# A nanobody against a bacterial YcfA-like protein

The target was a bacterial YcfA-like protein: MSPRLPRITGIDAVAALRRGGFTVEYIKGSHYHMAHRSIPARQVIIPVHAGKTLKPKTLKSILEKAGLTIEEFLDLL

The starting nanobody was: EVQLVESGGGLVQAGGSLRLSCAASGFTFSKHWMGWYRQAPGKQRVVVASISRGGYDAYPDSVKGRFTISRDNAKNTVYLQMNSLKPEDTAVYYCAKFGPYIPDIDHWGQGTQVTVSS

Predicted structure:
Amino acid sequence: MSPRLPRITGIDAVAALRRGGFTVEYIKGSHYHMAHRSIPARQVIIPVHAGKTLKPKTLKSILEKAGLTIEEFLDLL
Amino acid sequence: EVQLVESGGGLVQAGGSLRLSCAASGFTFSKHWMGWYRQAPGKQRVVVASISRGGYDAYPDSVKGRFTISRDNAKNTVYLQMNSLKPEDTAVYYCAKFGPYIPDIDHWGQGTQVTVSS
Repeated sequence: MSPRLPRITGIDAVAALRRGGFTVEYIKGSHYHMAHRSIPARQVIIPVHAGKTLKPKTLKSILEKAGLTIEEFLDLL
Repeated sequence: EVQLVESGGGLVQAGGSLRLSCAASGFTFSKHWMGWYRQAPGKQRVVVASISRGGYDAYPDSVKGRFTISRDNAKNTVYLQMNSLKPEDTAVYYCAKFGPYIPDIDHWGQGTQVTVSS
């Protein structure tokens, strides 16, 4: 069974990544810069715009940079 | 019982290569992120490579382009290919297992010594 990319906001993605071991290093404008606490080289940038869901290509890129499968990410929601 | 057994360390001249292996048992290997860490005398243990469950690798700048992590889920083994070795790469190298739901390291191997002579 192939899981589907969810339609979630940037802030929902930030919360999920925190549960996945990422911390917010700093915020610049609407962009949350996050890194994994045990693997500092794993860094992602999440655009957060109130009320707006992430575009699927953006979410897919975030997951790839975070090293997360869709299954793993869904478990963090 | 989780076991991580490193091998492949040794003495090598600068510019040389080594390949480390970590044989894993006692858990569902394919479901876990794995990593290689190193510790030089008097220094903190620091990450030099990680590989996610989906196969995404990551490296700090100090080793990027020289080190490559890989995994073989059929053999329950993670590897570290180290090329263009420098004396500053001298350290004990540890295999690390990440937990399934808390992405922190929950087990370490015993380590294998890598010594790079000039």

All structures and binding effects described here were predicted by computation, and none was measured.

## The CDR3 loop near target Glu72

The first edit was Ile102 to Asn in the binder's CDR3 (numbering is sequential along each chain). This variant was predicted to perform better than the starting design. Isoleucine had only grazed target Arg37, whereas asparagine hydrogen-bonded to target Glu72 and, through its backbone, to target His36. Binder Tyr101 also settled against target Asp75, while binder Asp104 lost a hydrogen bond to target Ser38. An amide probably suited the nearby carboxylate better than a hydrocarbon did. The variant became the template, the design on which further edits were made.

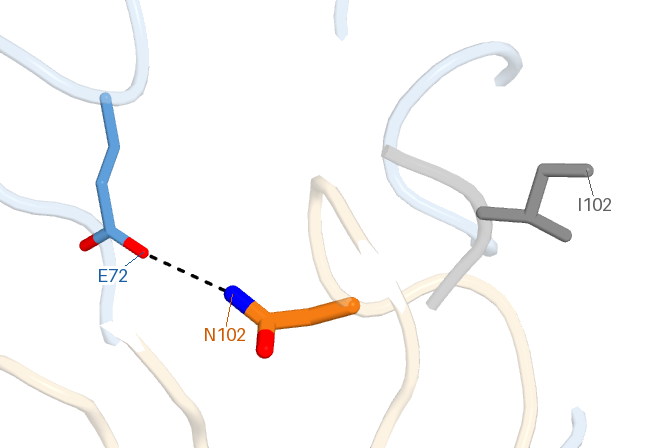
Ile102 to Asn beside target Glu72, with the old binder laid onto the new pose, the old side chain gray, the new one orange and target residues blue. Each close-up shows one of several predicted models, with close polar atoms joined by dashes; the description keeps to bonds found in a majority of the models.

## CDR2 and the target's Arg42

Against the template, Tyr56 to Ser in CDR2 won on predicted binding. The tyrosine had rested on target Glu64 and Gly67. Serine gave up that packing, kept the backbone hydrogen bond to target Arg42 and added one from its hydroxyl, while binder Ser50 lost its own bond to that arginine. Either the new bond or the removal of an awkward ring could have explained the gain. Ser56 joined the template.

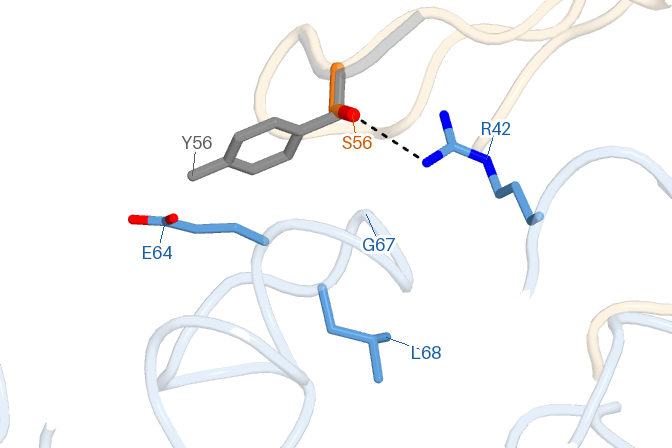
Tyr56 to Ser, with target Arg42, Glu64, Gly67 and Leu68.

## The target's glycines

The Pro103 to Thr edit in CDR3 boosted computed affinity and was carried forward. Both residues lay against target Gly20 and Gly21, but threonine exchanged packing on target Arg37 for a backbone hydrogen bond to target Ser38. Binder Tyr101 shifted from target Asp75 to Leu76, and the bonds of binder Asn102 to His36 and Glu72, absent from the template's model, reappeared. Proline restricts the backbone and lacks an amide hydrogen, so replacing it plausibly let the loop fit better.

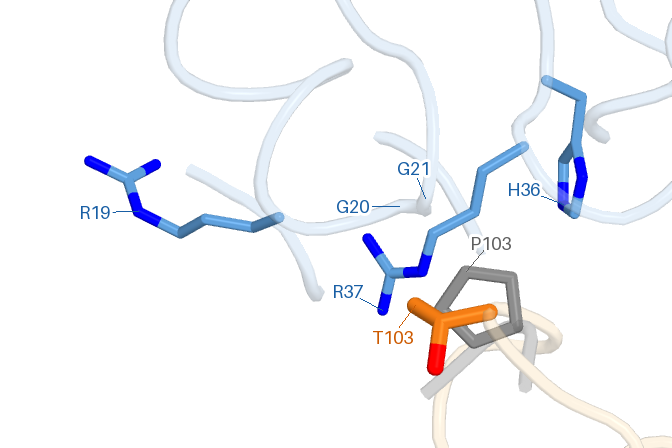
Pro103 to Thr, with target Arg19, Gly20, Gly21, His36 and Arg37.

If tested, Ser52 to Phe in CDR2 was expected to come out far behind the template. Serine had sat against target Gly67 and hydrogen-bonded to its backbone. Phenylalanine touched target Ile39, Arg42 and Gly67 but could not supply that bond. In the binder, Trp33 left Arg42 and Gly67 and met target His36, and the backbone bond to Arg42 passed from Ser56 to Asp57. The ring seemed to crowd a site suited to a small hydroxyl, and Ser52 stayed.

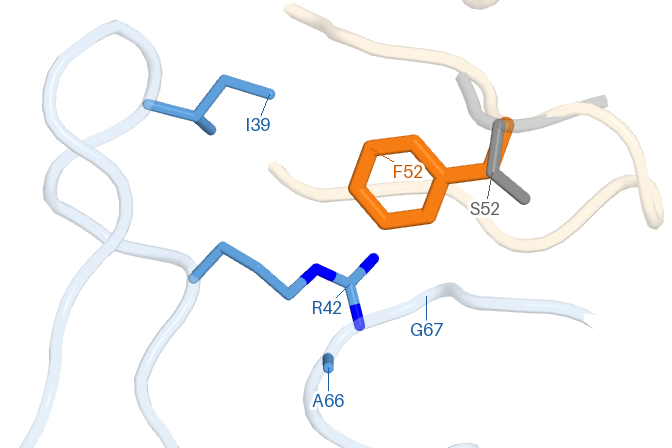
Ser52 to Phe, with target Ile39, Arg42, Ala66 and Gly67.

The Thr103 to Val variant behaved in the model as a binder equivalent to the template, which kept threonine. Valine has nearly the same shape, with a methyl in place of the hydroxyl, and it preserved both the packing on target Gly20 and Gly21 and the backbone bond to Ser38. The hydroxyl therefore appeared dispensable.

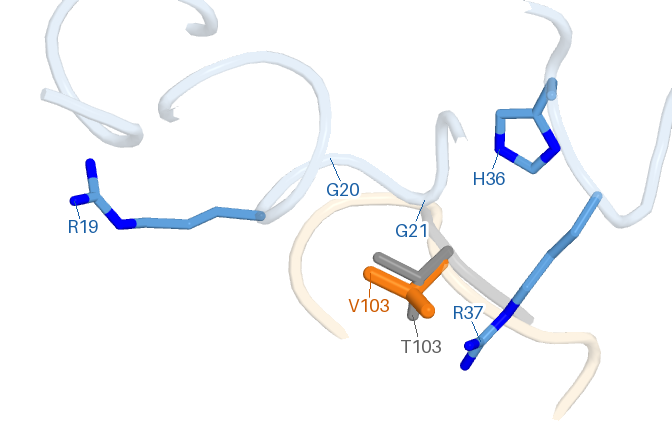
Thr103 to Val, with target Arg19, Gly20, Gly21, His36 and Arg37.

## CDR1 between the target's loops

The Trp33 to Tyr variant, edited in CDR1, was predicted to perform far worse than the template and was set aside. Tryptophan had spanned target Ile39, Arg42, Gly67 and Leu68 while hydrogen-bonding to Glu72. Tyrosine made only a hydrogen bond to the Gly67 backbone. Binder Ser52 also lost its hold on Gly67, and binder Asn102 its bond to Glu72. An aromatic ring alone was apparently insufficient, since the indole offered both a broader face and a well-placed donor.

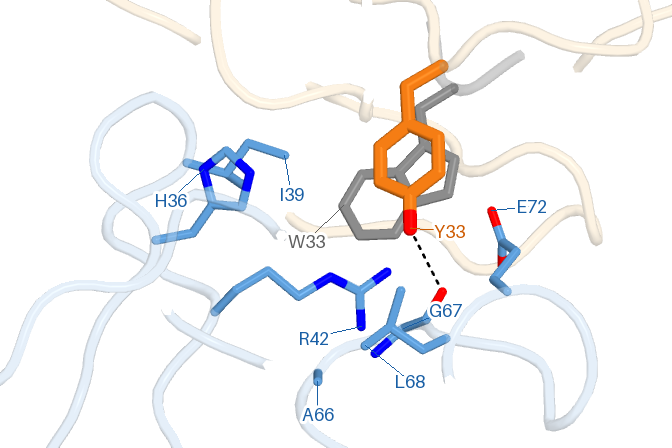
Trp33 to Tyr, with target His36, Ile39, Arg42, Gly67, Leu68 and Glu72.

Against the template, Trp33 to Pro lost heavily on modelled binding and was also discarded. Proline replaced none of the indole's contacts with a lasting one of its own. The effects reached the binder's CDR3, where Asn102 lost target Glu72 and Thr103 lost target Gly21 and Ser38. Both replacements thus suggested that Trp33 supported neighboring contacts as well as making its own.

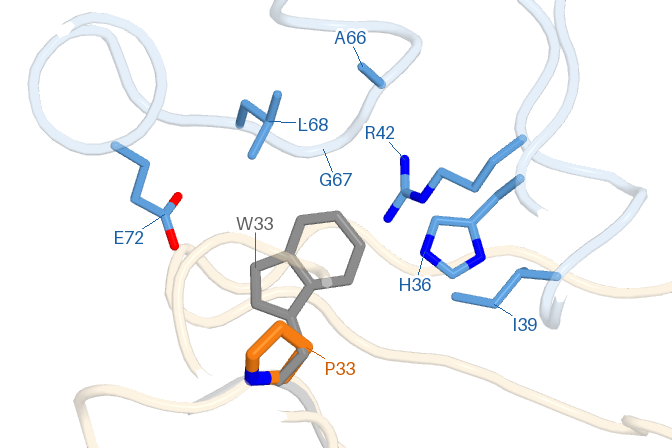
Trp33 to Pro, with target His36, Ile39, Arg42, Gly67, Leu68 and Glu72.

## CDR2 along the target's Ile39 to Arg42 loop

The Ser56 to Arg edit left predicted affinity about the same and was not adopted. Arginine kept the backbone bond to target Arg42 but lost the hydroxyl's bond and brought two positive charges close together. It also lay against target Gly67, and binder Ser50 regained its bond to Arg42. These changes may have offset one another. The tie suggested that the earlier gain here owed more to removing tyrosine than to adding serine.

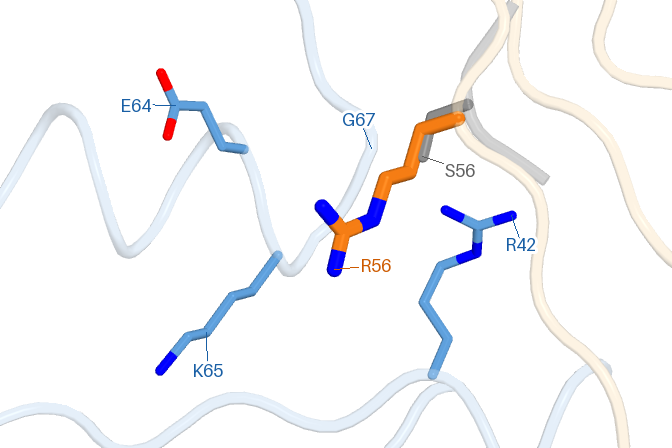
Ser56 to Arg, with target Arg42, Glu64, Lys65 and Gly67.

Ser50 to Met was expected to fall behind the template if tested. Both side chains touched target Ile39, so the longer one found no new partner. Meanwhile binder Trp33 lost its packing on target Arg42 and Gly67 and met His36, as it had with phenylalanine at position 52. The added bulk probably displaced the indole, and Ser50 was retained.

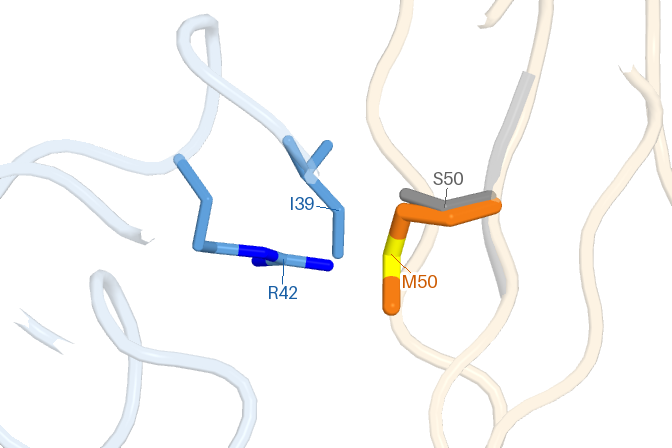
Ser50 to Met, with target Ile39 and Arg42.

The Tyr59 to His variant was modelled as a binder equivalent to the template. Either ring merely brushed target Ala41, and no other contact changed. Position 59 seemed too peripheral for this exchange to matter, and the template kept tyrosine.

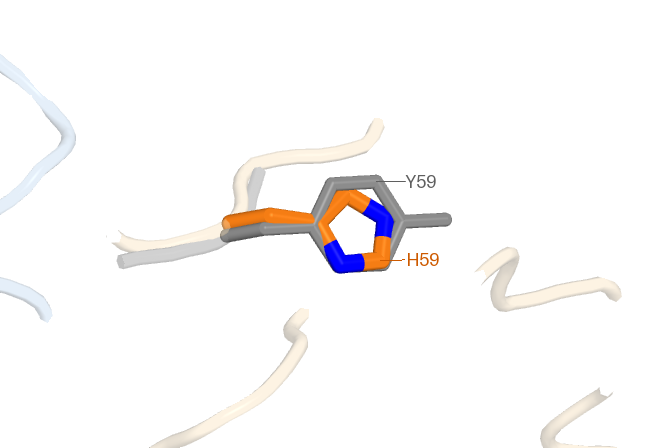
Tyr59 to His, with no target residue close enough to be drawn.

The Ser50 to Arg variant performed far worse than the template in the prediction and was dropped. Serine had fitted against target Ile39, but the variant could not be placed reliably on the target, so its contacts were unknown. A long cationic side chain might have been hard to accommodate near target Ile39 and Arg42. That inference agreed with the methionine result in pointing to limited room.

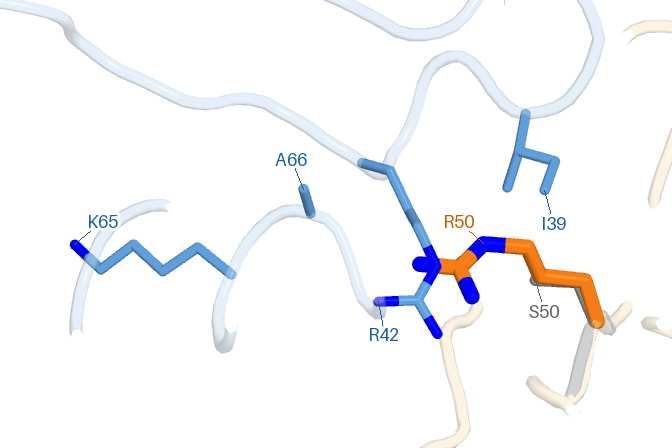
Ser50 to Arg, with the variant laid onto the earlier design's pose beside target Ile39, Arg42, Lys65 and Ala66.

Against the template, Ala58 to Gln roughly tied on computed binding. Alanine had touched only target Arg42, whereas glutamine also reached Ile39 and Ala41 and hydrogen-bonded to the Ala41 backbone. The contacts did not explain the lack of gain, although ordering and desolvating a flexible amide can cost as much as its bonds return. Ala58 stayed.

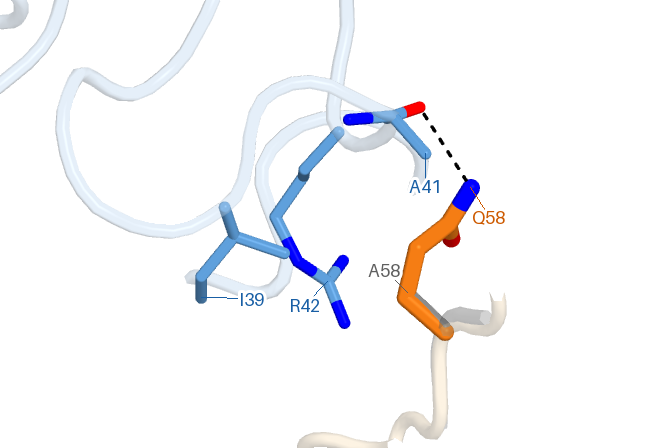
Ala58 to Gln, with target Ile39, Ala41 and Arg42.

## The salt bridges

The Arg53 to Lys edit in CDR2 spared predicted affinity but was not carried forward. Arginine had formed a salt bridge with target Glu71 and leaned on Glu72, both helical residues. Lysine kept only the Glu72 contact. That particular bridge seemed unnecessary, at least while a flexible, positive side chain remained near the acidic pair.

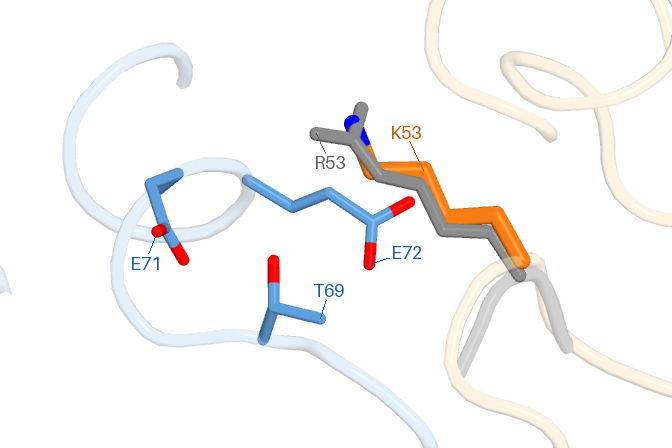
Arg53 to Lys, with target Thr69, Glu71 and Glu72.

If tested, Asp104 to Pro in CDR3 was expected to come out level with the template. Proline gave up the salt bridge to target Arg37 and found no stable partner. Binder Thr103 also lost its backbone bond to target Ser38, while binder Phe98 gained contact with target His36. Either that packing compensated or the lost polar contacts were worth little. The template kept Asp104.

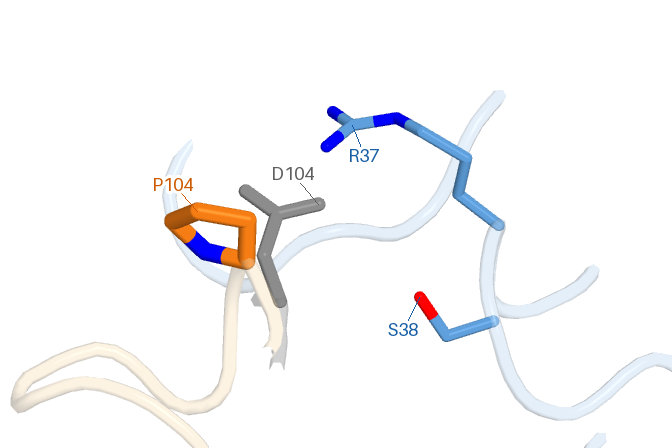
Asp104 to Pro, with target Arg37 and Ser38.

The Arg53 to Tyr variant behaved in the model as a compromised binder relative to the template and was rejected. Like lysine, tyrosine touched target Glu72 without bridging to Glu71. Unlike lysine, it removed the positive charge, and binder Ser52 no longer packed against target Gly67. The comparison suggested a preference for a cation near the glutamates, though the rigid ring may also have disturbed its neighbor.

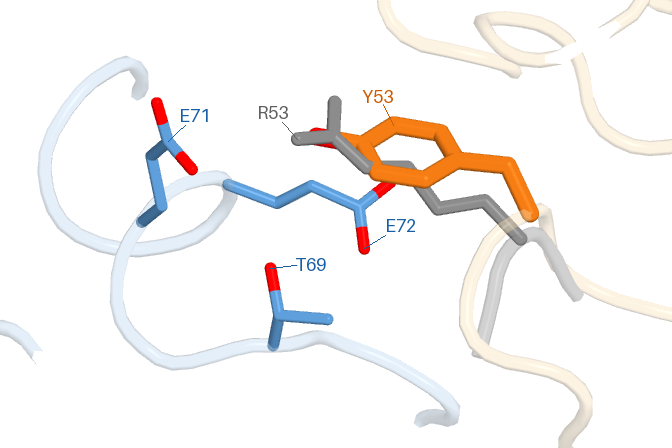
Arg53 to Tyr, with target Thr69, Glu71 and Glu72.

## Compact side chains in CDR2 and CDR3

The Thr103 to Ser variant was predicted to perform on par with the template, which remained unchanged. Serine stayed on target Gly20, lost Gly21 and made its backbone bond to target Arg37 instead of Ser38. Binder Phe98 picked up target His36. With threonine, valine and serine all comparable, their shared advantage was probably freedom from proline's backbone constraints.

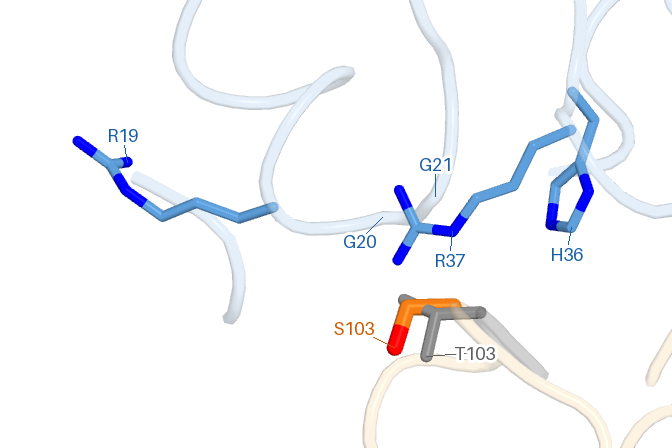
Thr103 to Ser, with target Arg19, Gly20, Gly21, His36 and Arg37.

Against the template, Ala58 to Ser drew about even on predicted binding and was not kept. Alanine's packing on target Arg42 gave way to glancing contacts with Ile39, Ala41 and Arg42. Since neither glutamine's added contacts nor serine's looser ones altered the outcome, this position appeared to contribute little.

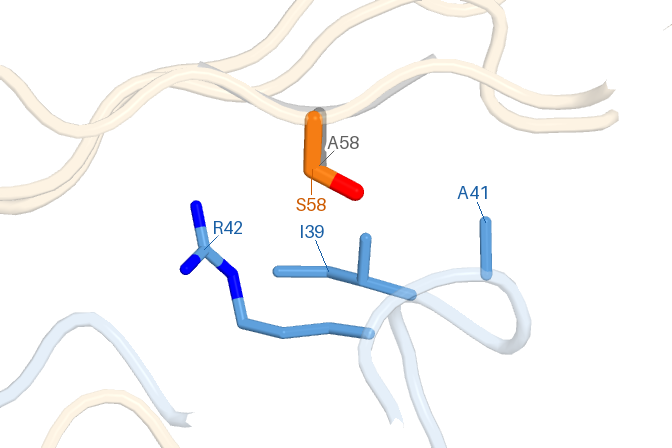
Ala58 to Ser, with target Ile39, Ala41 and Arg42.

The Asn102 to Tyr edit severely compromised computed affinity, so the template retained asparagine. The backbone bond to target His36 survived, but the hydrogen bond to target Glu72 was replaced by packing on Leu68 and Glu72. Binder Ser52 also lost its packing on target Gly67. Together with the original isoleucine, this suggested that a compact donor served the carboxylate better than a largely nonpolar surface did.

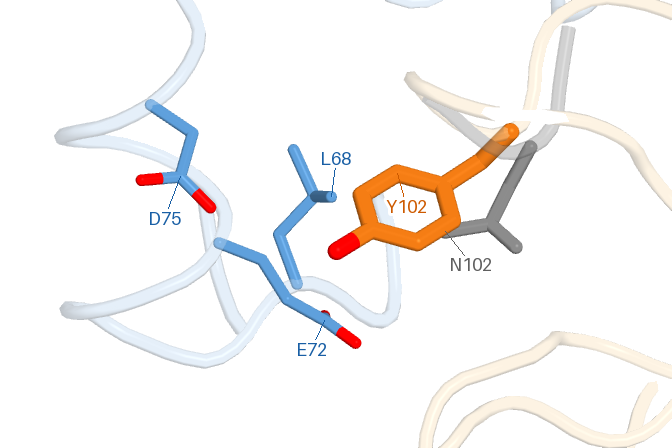
Asn102 to Tyr, with target Leu68, Glu72 and Asp75.

Ser56 to Thr was expected to stand level with the template in a test and was not adopted. Threonine kept the backbone bond to target Arg42, lost the side-chain bond and touched target Gly67. Binder Ser50 bonded to Arg42 instead, and binder Trp33 gained contact with target His36. As with arginine, the hydroxyl bond from position 56 appeared replaceable.

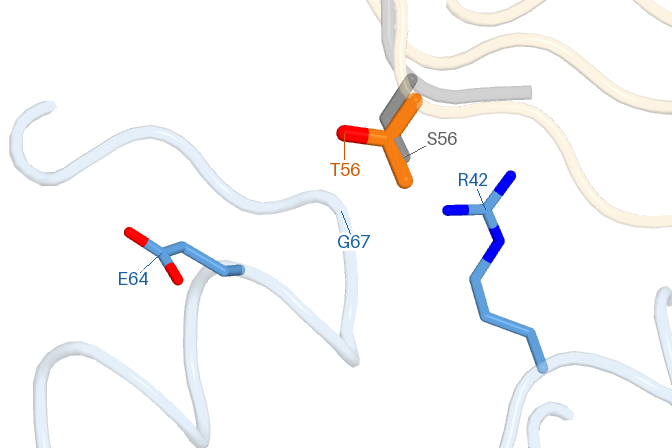
Ser56 to Thr, with target Arg42, Glu64 and Gly67.

## The whole interface

The best design combined Ile102 to Asn, Tyr56 to Ser and Pro103 to Thr. It was predicted to bind far better than the starting nanobody, and its interface was modelled with confidence.

Its sequence was: EVQLVESGGGLVQAGGSLRLSCAASGFTFSKHWMGWYRQAPGKQRVVVASISRGGSDAYPDSVKGRFTISRDNAKNTVYLQMNSLKPEDTAVYYCAKFGPYNTDIDHWGQGTQVTVSS

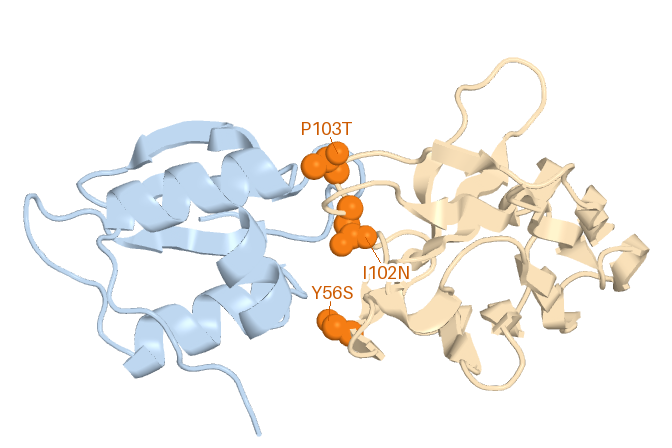
The final complex, with the target pale blue, the binder pale orange and the side chains that differ from the start as orange spheres.

The predictions favored a binder built around Trp33, whose indole covered target Ile39, Arg42, Gly67 and Leu68 and bonded to Glu72. They also favored small residues at binder positions 50 and 52, with the Ser52 hydroxyl reaching the target backbone, and a compact donor, Asn102, facing Glu72. A positive side chain at binder position 53, either arginine or lysine, suited the target's acidic helix. Binder Tyr37, Phe98 and Tyr101 also contacted the target, but they were never edited and their importance remained unknown.

Other binder positions were more forgiving. Position 56 accepted serine, threonine or arginine, position 103 accepted threonine, valine or serine, and the edits at 58, 59 and 104 made little difference. The predictions argued against replacing Trp33, adding bulk at 50 or 52, placing tyrosine at 53, 56 or 102, and keeping isoleucine at 102 or proline at 103.